# Nanobody variants against a Marinobacter XRE-family helix-turn-helix domain

The target was the XRE-family helix-turn-helix domain of a DNA-binding transcriptional regulator from Marinobacter.

Target sequence: MNTKASLVAAVNEEIERLQTLANTIEASTEPDLRPLADLADVLKARREDLDLTPNDVSELGGLSPNTYRAMEGGTGNPTIQTLKTVGQVLNFKVWIELK

Starting nanobody, numbered sequentially rather than by an antibody scheme: DVQLVESGGGLVQAGGSLRLSCAASGFTFSDPIEYWGRQAPGKGREWVSFINGKVGFIAYASSVKGRFTISRDNAKNTLYLQMNNLKPEDTALYYCAKPVRLSRYDRRVSWGQGTQVTVSS

The predicted pose of the binder on its target:
């Protein structure tokens, strides 16, 4: 085994690992905020990313199926607690932006 | 990529217990979501148990609530499902799943191959 070649391979392995980490940091450094008006579309996209049905989300969140489907259909008026609960299931947080 | 390997399945009599493990390896990003699903013969996939480890949220399908317990050992990067008071209806291929983010715009769910659980009456 060529010792120089082995060391170069080890260094290149670390470079690839660090590049992957840098890409992850760049992908996550900006807040991915969405306007509340887009809630229905955000919910559907997050649910589909997790490969869940609407019934799965309602069961996981302890919500009636009609409550969750109304939110995803754009006709719901959820409480703040309901939004937080759905956020735990679909992995999002609710924030307030001060202007 | 993330590799997920389930183990701990087998044949058990009704009322018995099994503990499933899901060992994760590889470089993982982003979502703190992990979960167990199952698929019985001739049926679609069914969510069993769910954990959002970042916020400490845990949930169970109504069919398993009170009998199954999800947990995680972060040091071993392993997800567990303790299954007690097993019923024939619990017979299924059990799999773990983890959403992964490959880039800012490219996401997918990674699944294991599954471990068979068979509950005899």
């Amino acid at each position: 085994m060529n010792t120089k070649a082995s060391l170069v391979a080890a260094v290149n392995e670390e470079i690839e690992r660090l590049q992957t980490l840098a890409n992850t940091i760049e992908a996550s450094t900006e807040p991915d905020l969405r306007p509340l008006a887009d809630l229905a579309d955000v919910l559907k996209a997050r649910r589909e990313d997790l490969d869940l049905t609407p019934n799965d989300v309602s069961e996981l969140g302890g919500l009636s199926p009609n409550t969750y489907r109304a939110m995803e259909g754009g006709t719901g008026n959820p409480t703040i607690q309901t939004l937080k609960t759905v956020g735990q299931v679909l992995n999002f947080k609710v924030w307030i932006e001060l202007k | 990529d993330v590799q997920l390997v389930e183990s701990g399945g087998g044949l058990v009599q009704a009322g018995g217990s099994l503990r499933l493990s899901c060992a994760a390896s590889g470089f993982t990003f982003s979502d703190p979501i992990e979960y167990w699903g199952r698929q019985a013969p001739g049926k679609g996939r069914e969510w069993v148990s769910f954990i959002n480890g970042k916020v400490g949220f845990i949930a169970y399908a109504s069919s398993v609530k009170g009998r199954f317990t999800i947990s995680r050992d972060n040091a071993k990067n392993t997800l567990y499902l303790q299954m007690n008071n097993l019923k024939p209806e619990d017979t299924a291929l059990y799999y773990c799943a983890k959403p992964v983010r490959l880039s800012r715009y490219d996401r997918r769910v990674s699944w294991g191959q599954g471990t068979q659980v068979t509950v005899s009456s």

Every structure and binding outcome described here came from computation, not from experiment.

## Asp106Ser/Arg107Ser

In CDR3 of the starting nanobody, the first reference, Arg107 formed a salt bridge with target Asp49 but also lay near the positive charge of target Arg46. Its neighbor Asp106 had no stable contact. Replacing both with serine was predicted to be severely damaging, and the mutant was dropped. It could not be placed reliably on the target, possibly because this interface depended on the salt bridge.

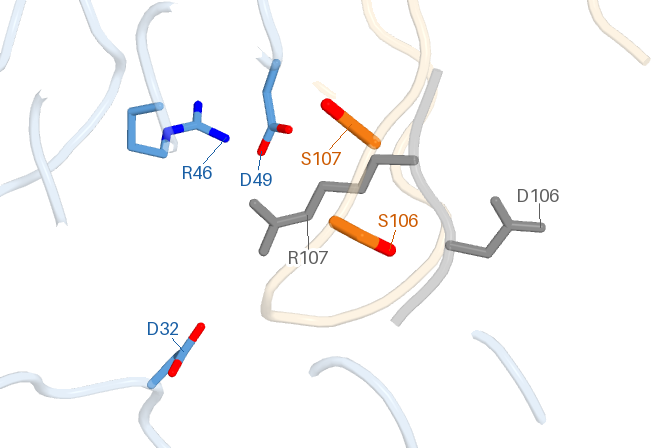
Asp106Ser/Arg107Ser overlaid on the reference pose, with old side chains in gray, new ones in orange and target Asp32, Arg46 and Asp49 in blue. Only one of the repeated predictions is pictured each time, with dashes for its possible hydrogen bonds; the text goes by what most predictions agree on, which may be fewer bonds.

## Lys54Asn/Arg104Lys

Neither Lys54 in CDR2 nor Arg104 in CDR3 engaged the target consistently. The double mutant outperformed the starting design in silico by a wide margin and became the reference. Asn54 formed a hydrogen bond with target Asn91, and binder Tyr35 gained one to the backbone of target Asp51, while Lys104 remained unengaged. Pairing of the two asparagine amides was a plausible source of the gain, although the mutations were not tested separately.

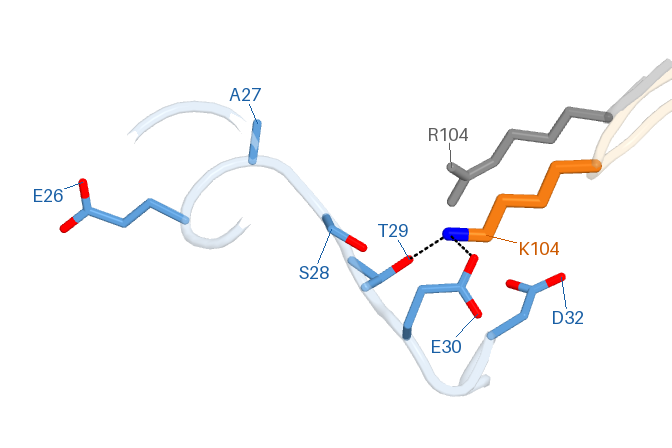
Arg104Lys, with target Glu26 through Glu30 and Asp32.

## Asp31Tyr/Phe57Ile

Asp31 in CDR1 formed a salt bridge with target Arg46, and Phe57 in CDR2 rested against target Gln88 and Val89. Predicted affinity decreased sharply when both were replaced, so the reference was kept. No dependable binding mode emerged. Tyrosine lacks the charge that complemented the arginine, and isoleucine lacks a broad aromatic face, so either change could have been responsible.

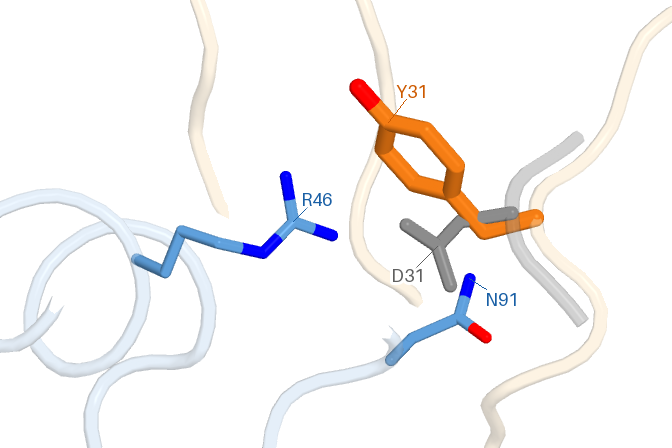
Asp31Tyr overlaid on the reference pose, with target Arg46 and Asn91.

## Asp106Ser/Arg107Ser on the Lys54Asn/Arg104Lys background

The two CDR3 serines were next placed in the current reference, where Arg107 only grazed target Asp49 and Asp106 still had no partner. This mutant was favored by the calculation and was carried forward. Ser107 formed a hydrogen bond with target Arg46. The contrast with the first mutant suggested that background mattered: once the arginine no longer formed a salt bridge, removing it probably cost little.

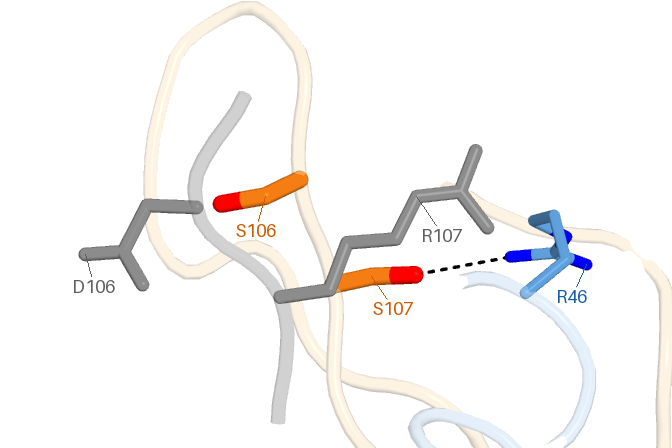
Asp106Ser/Arg107Ser and target Arg46, with the previous binder overlaid on the new pose.

## Pro32Gln/Val109His

Pro32 in CDR1 lay against target Asn91. Val109 in CDR3 contacted target Leu50 and Asp51 and shared a backbone hydrogen bond with target Asp49. The calculation strongly disfavored the double mutant, which was discarded. Gln32 made no lasting contact, whereas His109 kept the packing and bonded to the backbone of target Leu50. Binder Tyr35 and Trp111 lost their hydrogen bonds to target Asp51, and Tyr35 left target Leu52. Crowding by histidine or the loss of proline's rigidity could each have contributed.

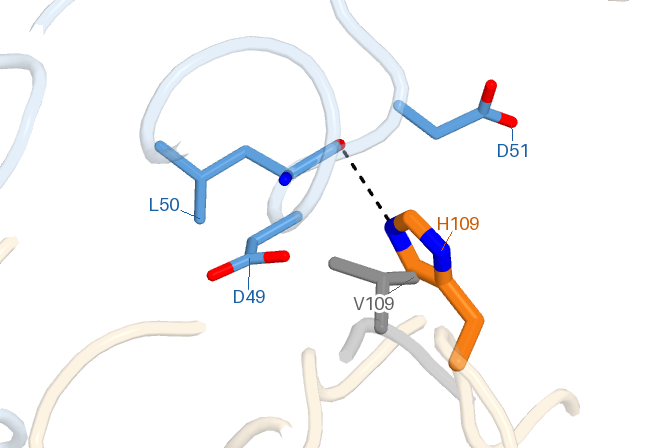
Val109His, with target Asp49, Leu50 and Asp51.

## Phe27Thr/Arg108Asn

Arg108 in CDR3 formed a salt bridge with target Asp49, while Phe27 in CDR1 had no regular contact. The mutant underperformed the reference in silico and was not retained. Asn108 only brushed Asp49, and binder Trp111 lost its hydrogen bond to target Asp51. Removing a positive charge beside these acidic residues was a likely cause, though an effect of Thr27 on CDR1 shape could not be excluded.

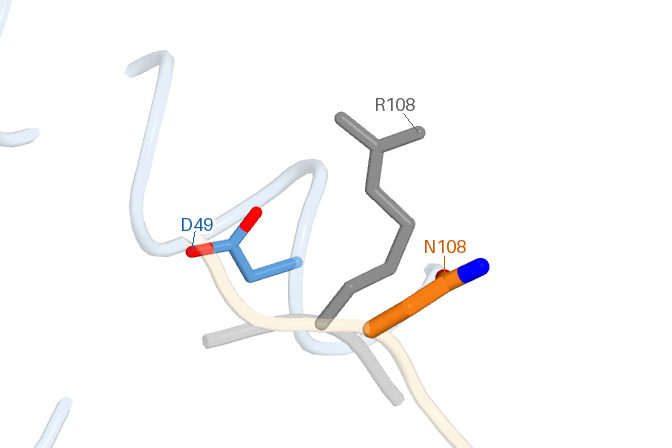
Arg108Asn, with target Asp49.

## Ser107Asn

Ser107 in CDR3 was hydrogen-bonded to target Arg46. Asparagine at this position was predicted to be tolerated, with no clear change, and the reference kept its serine. Asn107 lacked the bond and made only marginal contact with target Asp49, while binder Arg101 gained a salt bridge with target Glu26. Either the serine's bond contributed little or the new charge pair offset its loss.

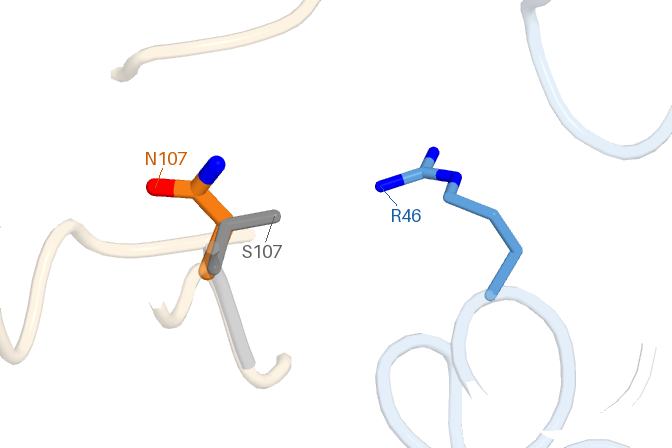
Ser107Asn, with target Arg46.

## Phe29Leu

Phe29 in CDR1 had no persistent contact with the target. Predicted affinity was essentially unchanged with leucine, and the mutation was not adopted. Leu29 was likewise unengaged, although binder Ser107 gained a backbone hydrogen bond to target Asp49. The position appeared to accept a smaller hydrophobic side chain.

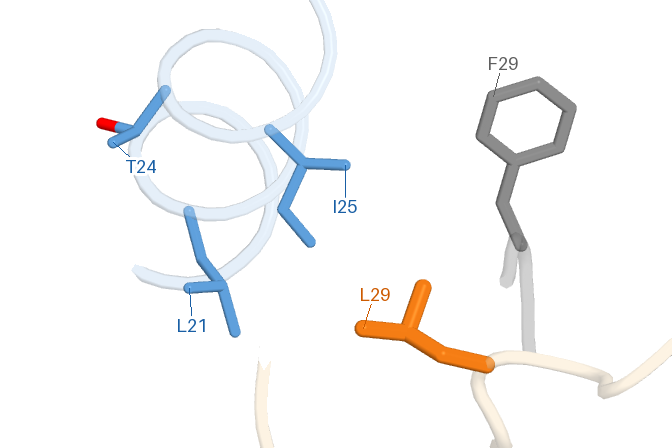
Phe29Leu, with target Leu21, Thr24 and Ile25.

## Phe57Tyr/Pro99Ala

Phe57 in CDR2 covered target Gln88 and Val89, and Pro99 in CDR3 sat against target Leu50. By the model, the double mutant was much less likely to bind, and the reference stood. The nanobody adopted a different orientation, with Tyr57 against target Leu50 and Asn91 and hydrogen-bonded to the backbone of target Val89. Ala99 scarcely reached target Asp56. The added hydroxyl, a more flexible CDR3 or both may have unsettled the original fit, and the new contacts did not appear to compensate.

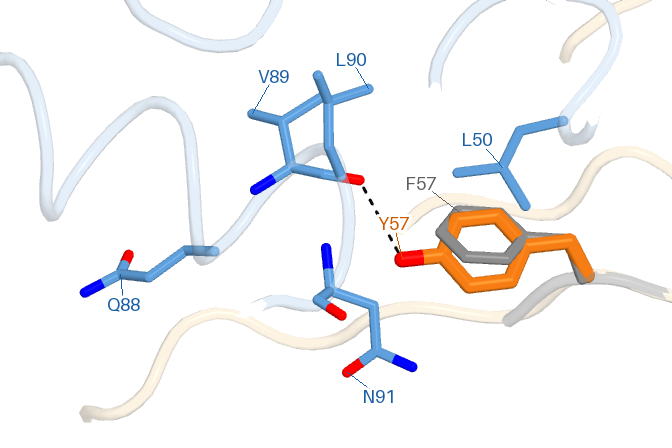
Phe57Tyr and target Leu50 and Gln88 through Asn91, with the reference binder overlaid on the new pose.

## Phe29Leu/Ile33Leu

In CDR1, Ile33 spanned target Leu50 and Asn91, whereas Phe29 had no steady partner. Changing both to leucine greatly decreased predicted affinity, and the mutant was rejected. Leu33 touched the same residues, and binder Ser107 again gained a backbone bond to target Asp49. However, binder Tyr35 lost its contacts with target Asp51 and Leu52, and binder Asn54 lost its bond to target Asn91. Because Phe29Leu alone had been tolerated, Ile33Leu was the probable cause. Isoleucine's branching near the backbone may have set the spacing that these neighboring contacts needed.

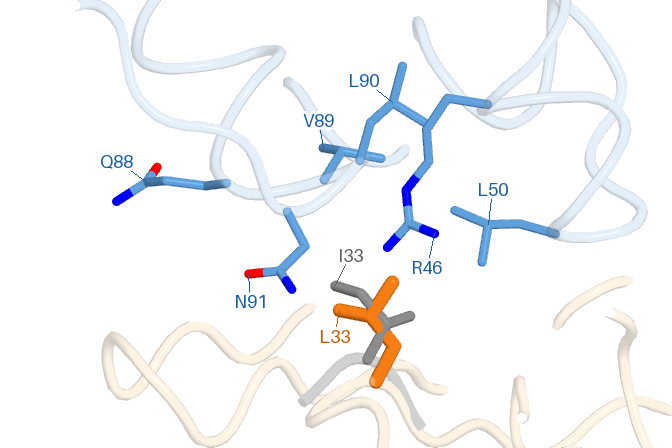
Ile33Leu, with target Arg46, Leu50 and Gln88 through Asn91.

## Phe57His

Here the CDR2 ring that lay on target Gln88 and Val89 was changed on its own. Histidine was predicted to be highly damaging, so phenylalanine stayed. His57 made only glancing contact with target Leu60 and Gln88, the nanobody moved on the target, and binder Asn54 lost its bond to target Asn91. A smaller, more polar ring apparently suited this largely hydrophobic patch poorly.

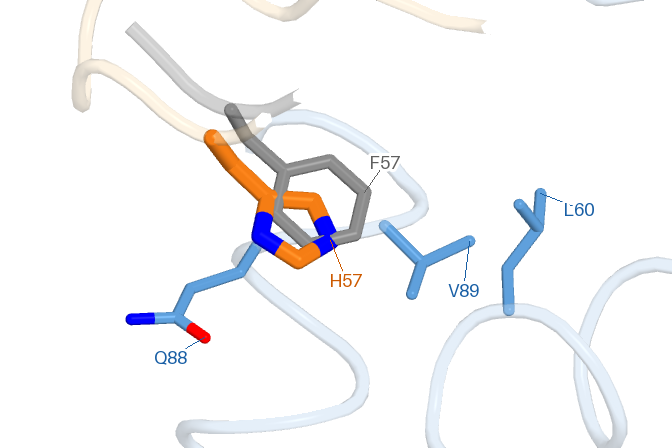
Phe57His, with target Leu60, Gln88 and Val89.

## Pro32Tyr

Pro32 in CDR1, which contacted target Asn91, was replaced with tyrosine. The mutant markedly underperformed in silico and was set aside. Tyr32 found no stable partner, and the backbone hydrogen bond between binder Val109 and target Asp49 disappeared. Glutamine had also failed to keep the Asn91 contact, suggesting that proline's compact ring or its restraint on the loop was needed.

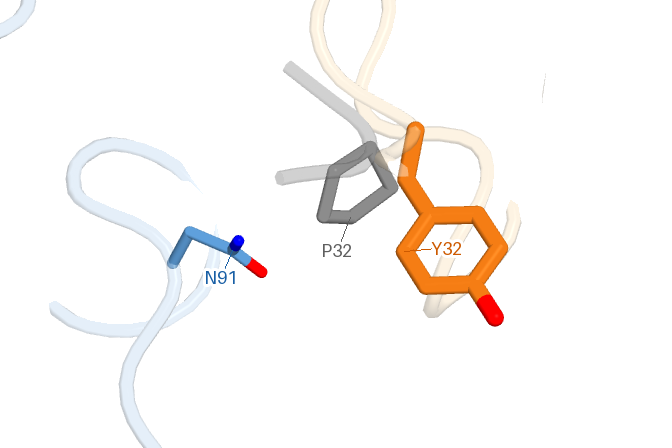
Pro32Tyr, with target Asn91.

## Tyr35Val/Asn54Tyr

Tyr35 in CDR1 was hydrogen-bonded to the backbone of target Leu50 and Asp51 and leaned on target Leu52. Asn54 in CDR2 bonded to target Asn91. Replacing both was heavily disfavored by the calculation, leaving the reference unchanged. The model gave no trustworthy complex. Valine has neither tyrosine's reach nor its hydroxyl, and a bulky ring at position 54 might not fit beside Asn91, but the two effects could not be separated.

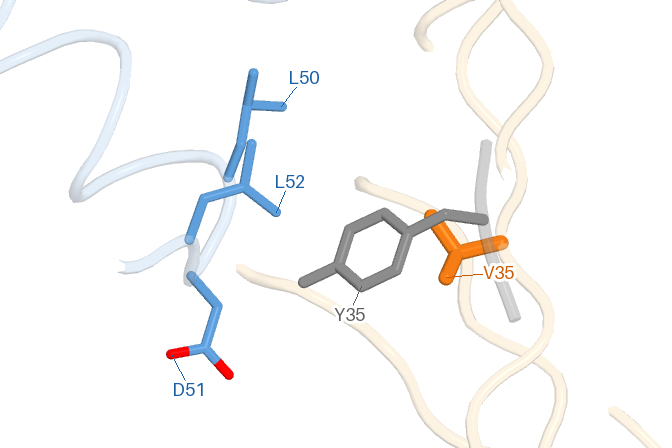
Tyr35Val, with target Leu50, Asp51 and Leu52.

## Gly53Leu

Gly53 lay in CDR2 between the interface residues Asn52 and Asn54 and had no sustained target contact itself. Leucine was predicted to be advantageous, and this mutant became the reference. Leu53 did not engage the target either. Elsewhere, binder Lys104 gained a salt bridge with target Asp32, and binder Ser107 gained a backbone hydrogen bond to target Asp49 as binder Val109 lost its own. Binder Val55 came away from target Gln88. No direct contact explained the gain, although replacing a flexible glycine may have steadied the loop.

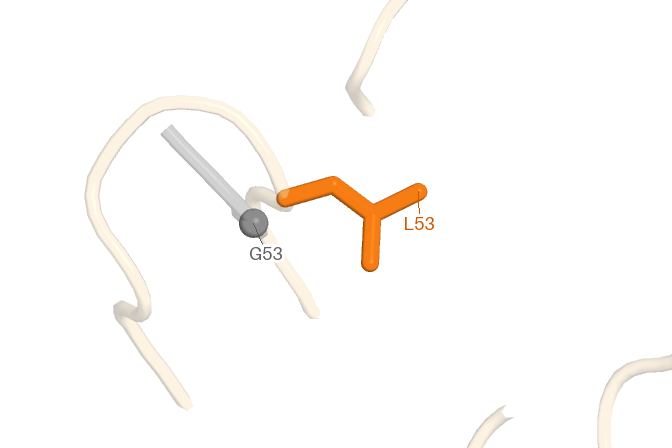
Gly53Leu, with no target residue close enough to be drawn.

## Asn52Ser/Phe57Ile

In CDR2, Asn52 formed hydrogen bonds with target Asn91 and the backbone of target Gln88, while Phe57 rested on target Gln88 and Val89. Predicted affinity fell steeply in the double mutant, which was not kept. Its position on the target was uncertain. Serine was probably too short to bridge both partners, and isoleucine again removed the aromatic face, so either mutation might have sufficed.

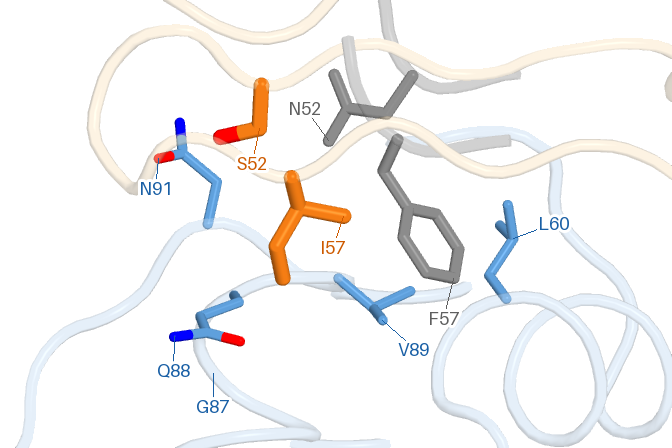
Asn52Ser/Phe57Ile, with target Leu60, Gly87, Gln88, Val89 and Asn91.

## Phe57Ala/Ser103Phe

This mutant exchanged Phe57, the CDR2 partner of target Gln88 and Val89, for alanine and placed phenylalanine at Ser103, an unengaged CDR3 position. The model rated it far less likely to bind than the reference, which was retained. No well-defined complex was obtained. Loss of packing at position 57 would be consistent with Phe57His, although the effect of Phe103 remained unknown.

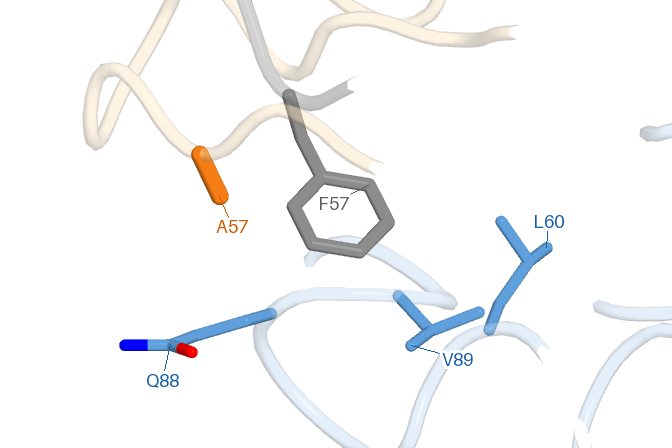
Phe57Ala, with target Leu60, Gln88 and Val89.

## Arg101Asn/Tyr105Met

In CDR3, Arg101 sat close to the similarly charged target Arg46, and Tyr105 lightly touched target Asp32 and Asp49. The pair of mutations was strongly disfavored by the calculation and was dropped. Neither new residue held a contact. Binder Ile33 and Val55 gained packing with target Leu90 and Gln88, respectively, but binder Lys104 lost its salt bridge, Ser107 its backbone bond and Asn52 its packing against target Asn91. Any relief of charge repulsion seemed to be outweighed by these indirect losses.

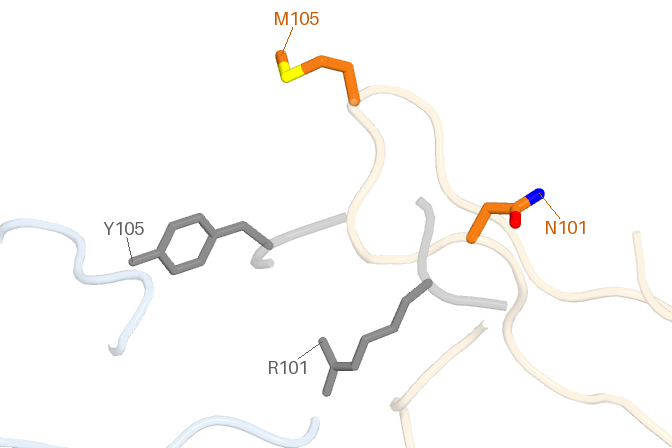
Arg101Asn/Tyr105Met, with the reference binder overlaid on the new pose and no target residue near enough to be drawn.

## Tyr35Leu/Phe57Trp

Tyr35 in CDR1 engaged the target segment from Leu50 to Leu52, and Phe57 in CDR2 contacted target Gln88 and Val89. This mutant greatly underperformed the reference in silico and did not replace it. No convincing placement was found. Leucine's side chain cannot hydrogen-bond to the target backbone, and tryptophan may have been too large for the patch around Val89, but neither was tested alone.

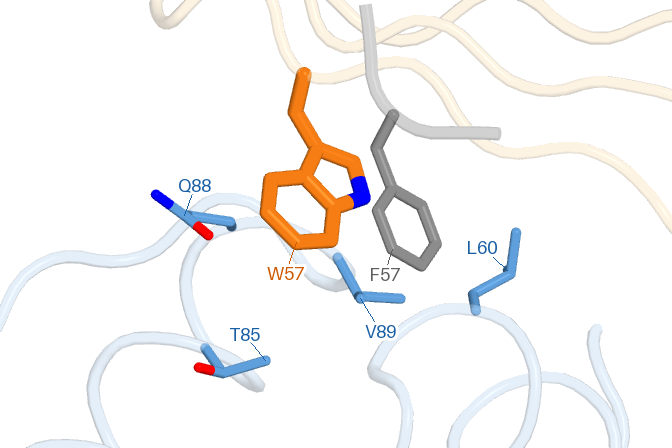
Phe57Trp, with target Leu60, Thr85, Gln88 and Val89.

## Lys104Glu/Ser107Arg

In CDR3, Lys104 formed a salt bridge with target Asp32, and Ser107 made a backbone hydrogen bond to target Asp49. The combined mutations were predicted to be very damaging and were not adopted. Glu104 had no stable partner, Arg107 only skimmed Asp49, and the nanobody shifted, with binder Asn52 losing its packing against target Asn91. Repulsion between the new glutamate and Asp32 was a reasonable explanation, though the restored arginine may also have contributed.

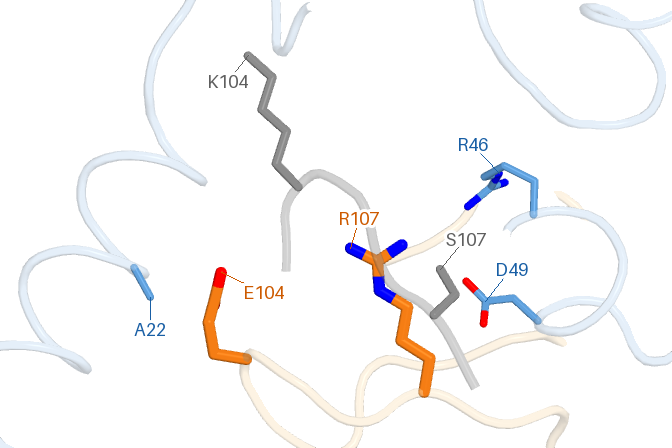
Lys104Glu/Ser107Arg and target Ala22, Arg46 and Asp49, with the reference binder overlaid on the new pose.

## Gly53Leu/Lys54Asn/Arg104Lys/Asp106Ser/Arg107Ser

The highest-ranked design carried these five mutations. It far outperformed the starting nanobody in silico, and its interface was modelled with confidence.

Final sequence: DVQLVESGGGLVQAGGSLRLSCAASGFTFSDPIEYWGRQAPGKGREWVSFINLNVGFIAYASSVKGRFTISRDNAKNTLYLQMNNLKPEDTALYYCAKPVRLSKYSSRVSWGQGTQVTVSS

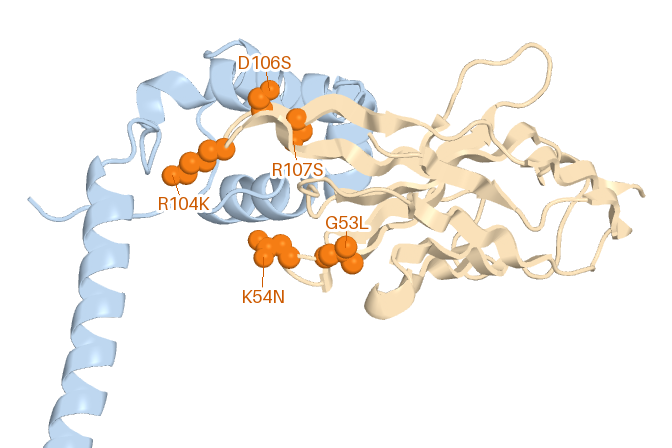
The final complex, with the target in pale blue, the binder in pale orange and side chains that differ from the start as orange spheres.

The predictions favored a binder that held two target segments, Asp49 to Leu52 and Gln88 to Asn91. In CDR1, this meant proline at 32 against target Asn91, isoleucine at 33 spanning both segments, and tyrosine at 35 bonding to the target backbone. In CDR2, it meant phenylalanine at 57 over target Gln88 and Val89, short amides at 52 and 54 facing target Asn91, and leucine rather than glycine between them. Binder Pro99 and Val109 covered target Leu50. Binder Trp47, Phe50 and Trp111 supplied further aromatic packing but were never varied.

Around this core, the favored design paired opposite charges, with binder Asp31 facing target Arg46 and binder Lys104 facing target Asp32. Serines at binder positions 106 and 107 were favored only once Lys54Asn/Arg104Lys was present.

The predictions argued most directly against replacing binder Phe57 or Pro32, each changed in a single mutant, and against even leucine at 33. Double mutants gave less specific warnings against removing the Tyr35 hydroxyl, shortening Asn52, reversing the charge at 104, or altering the CDR3 residues Arg101, Tyr105 and Arg108, even though these last three had little or no favorable contact in the final model.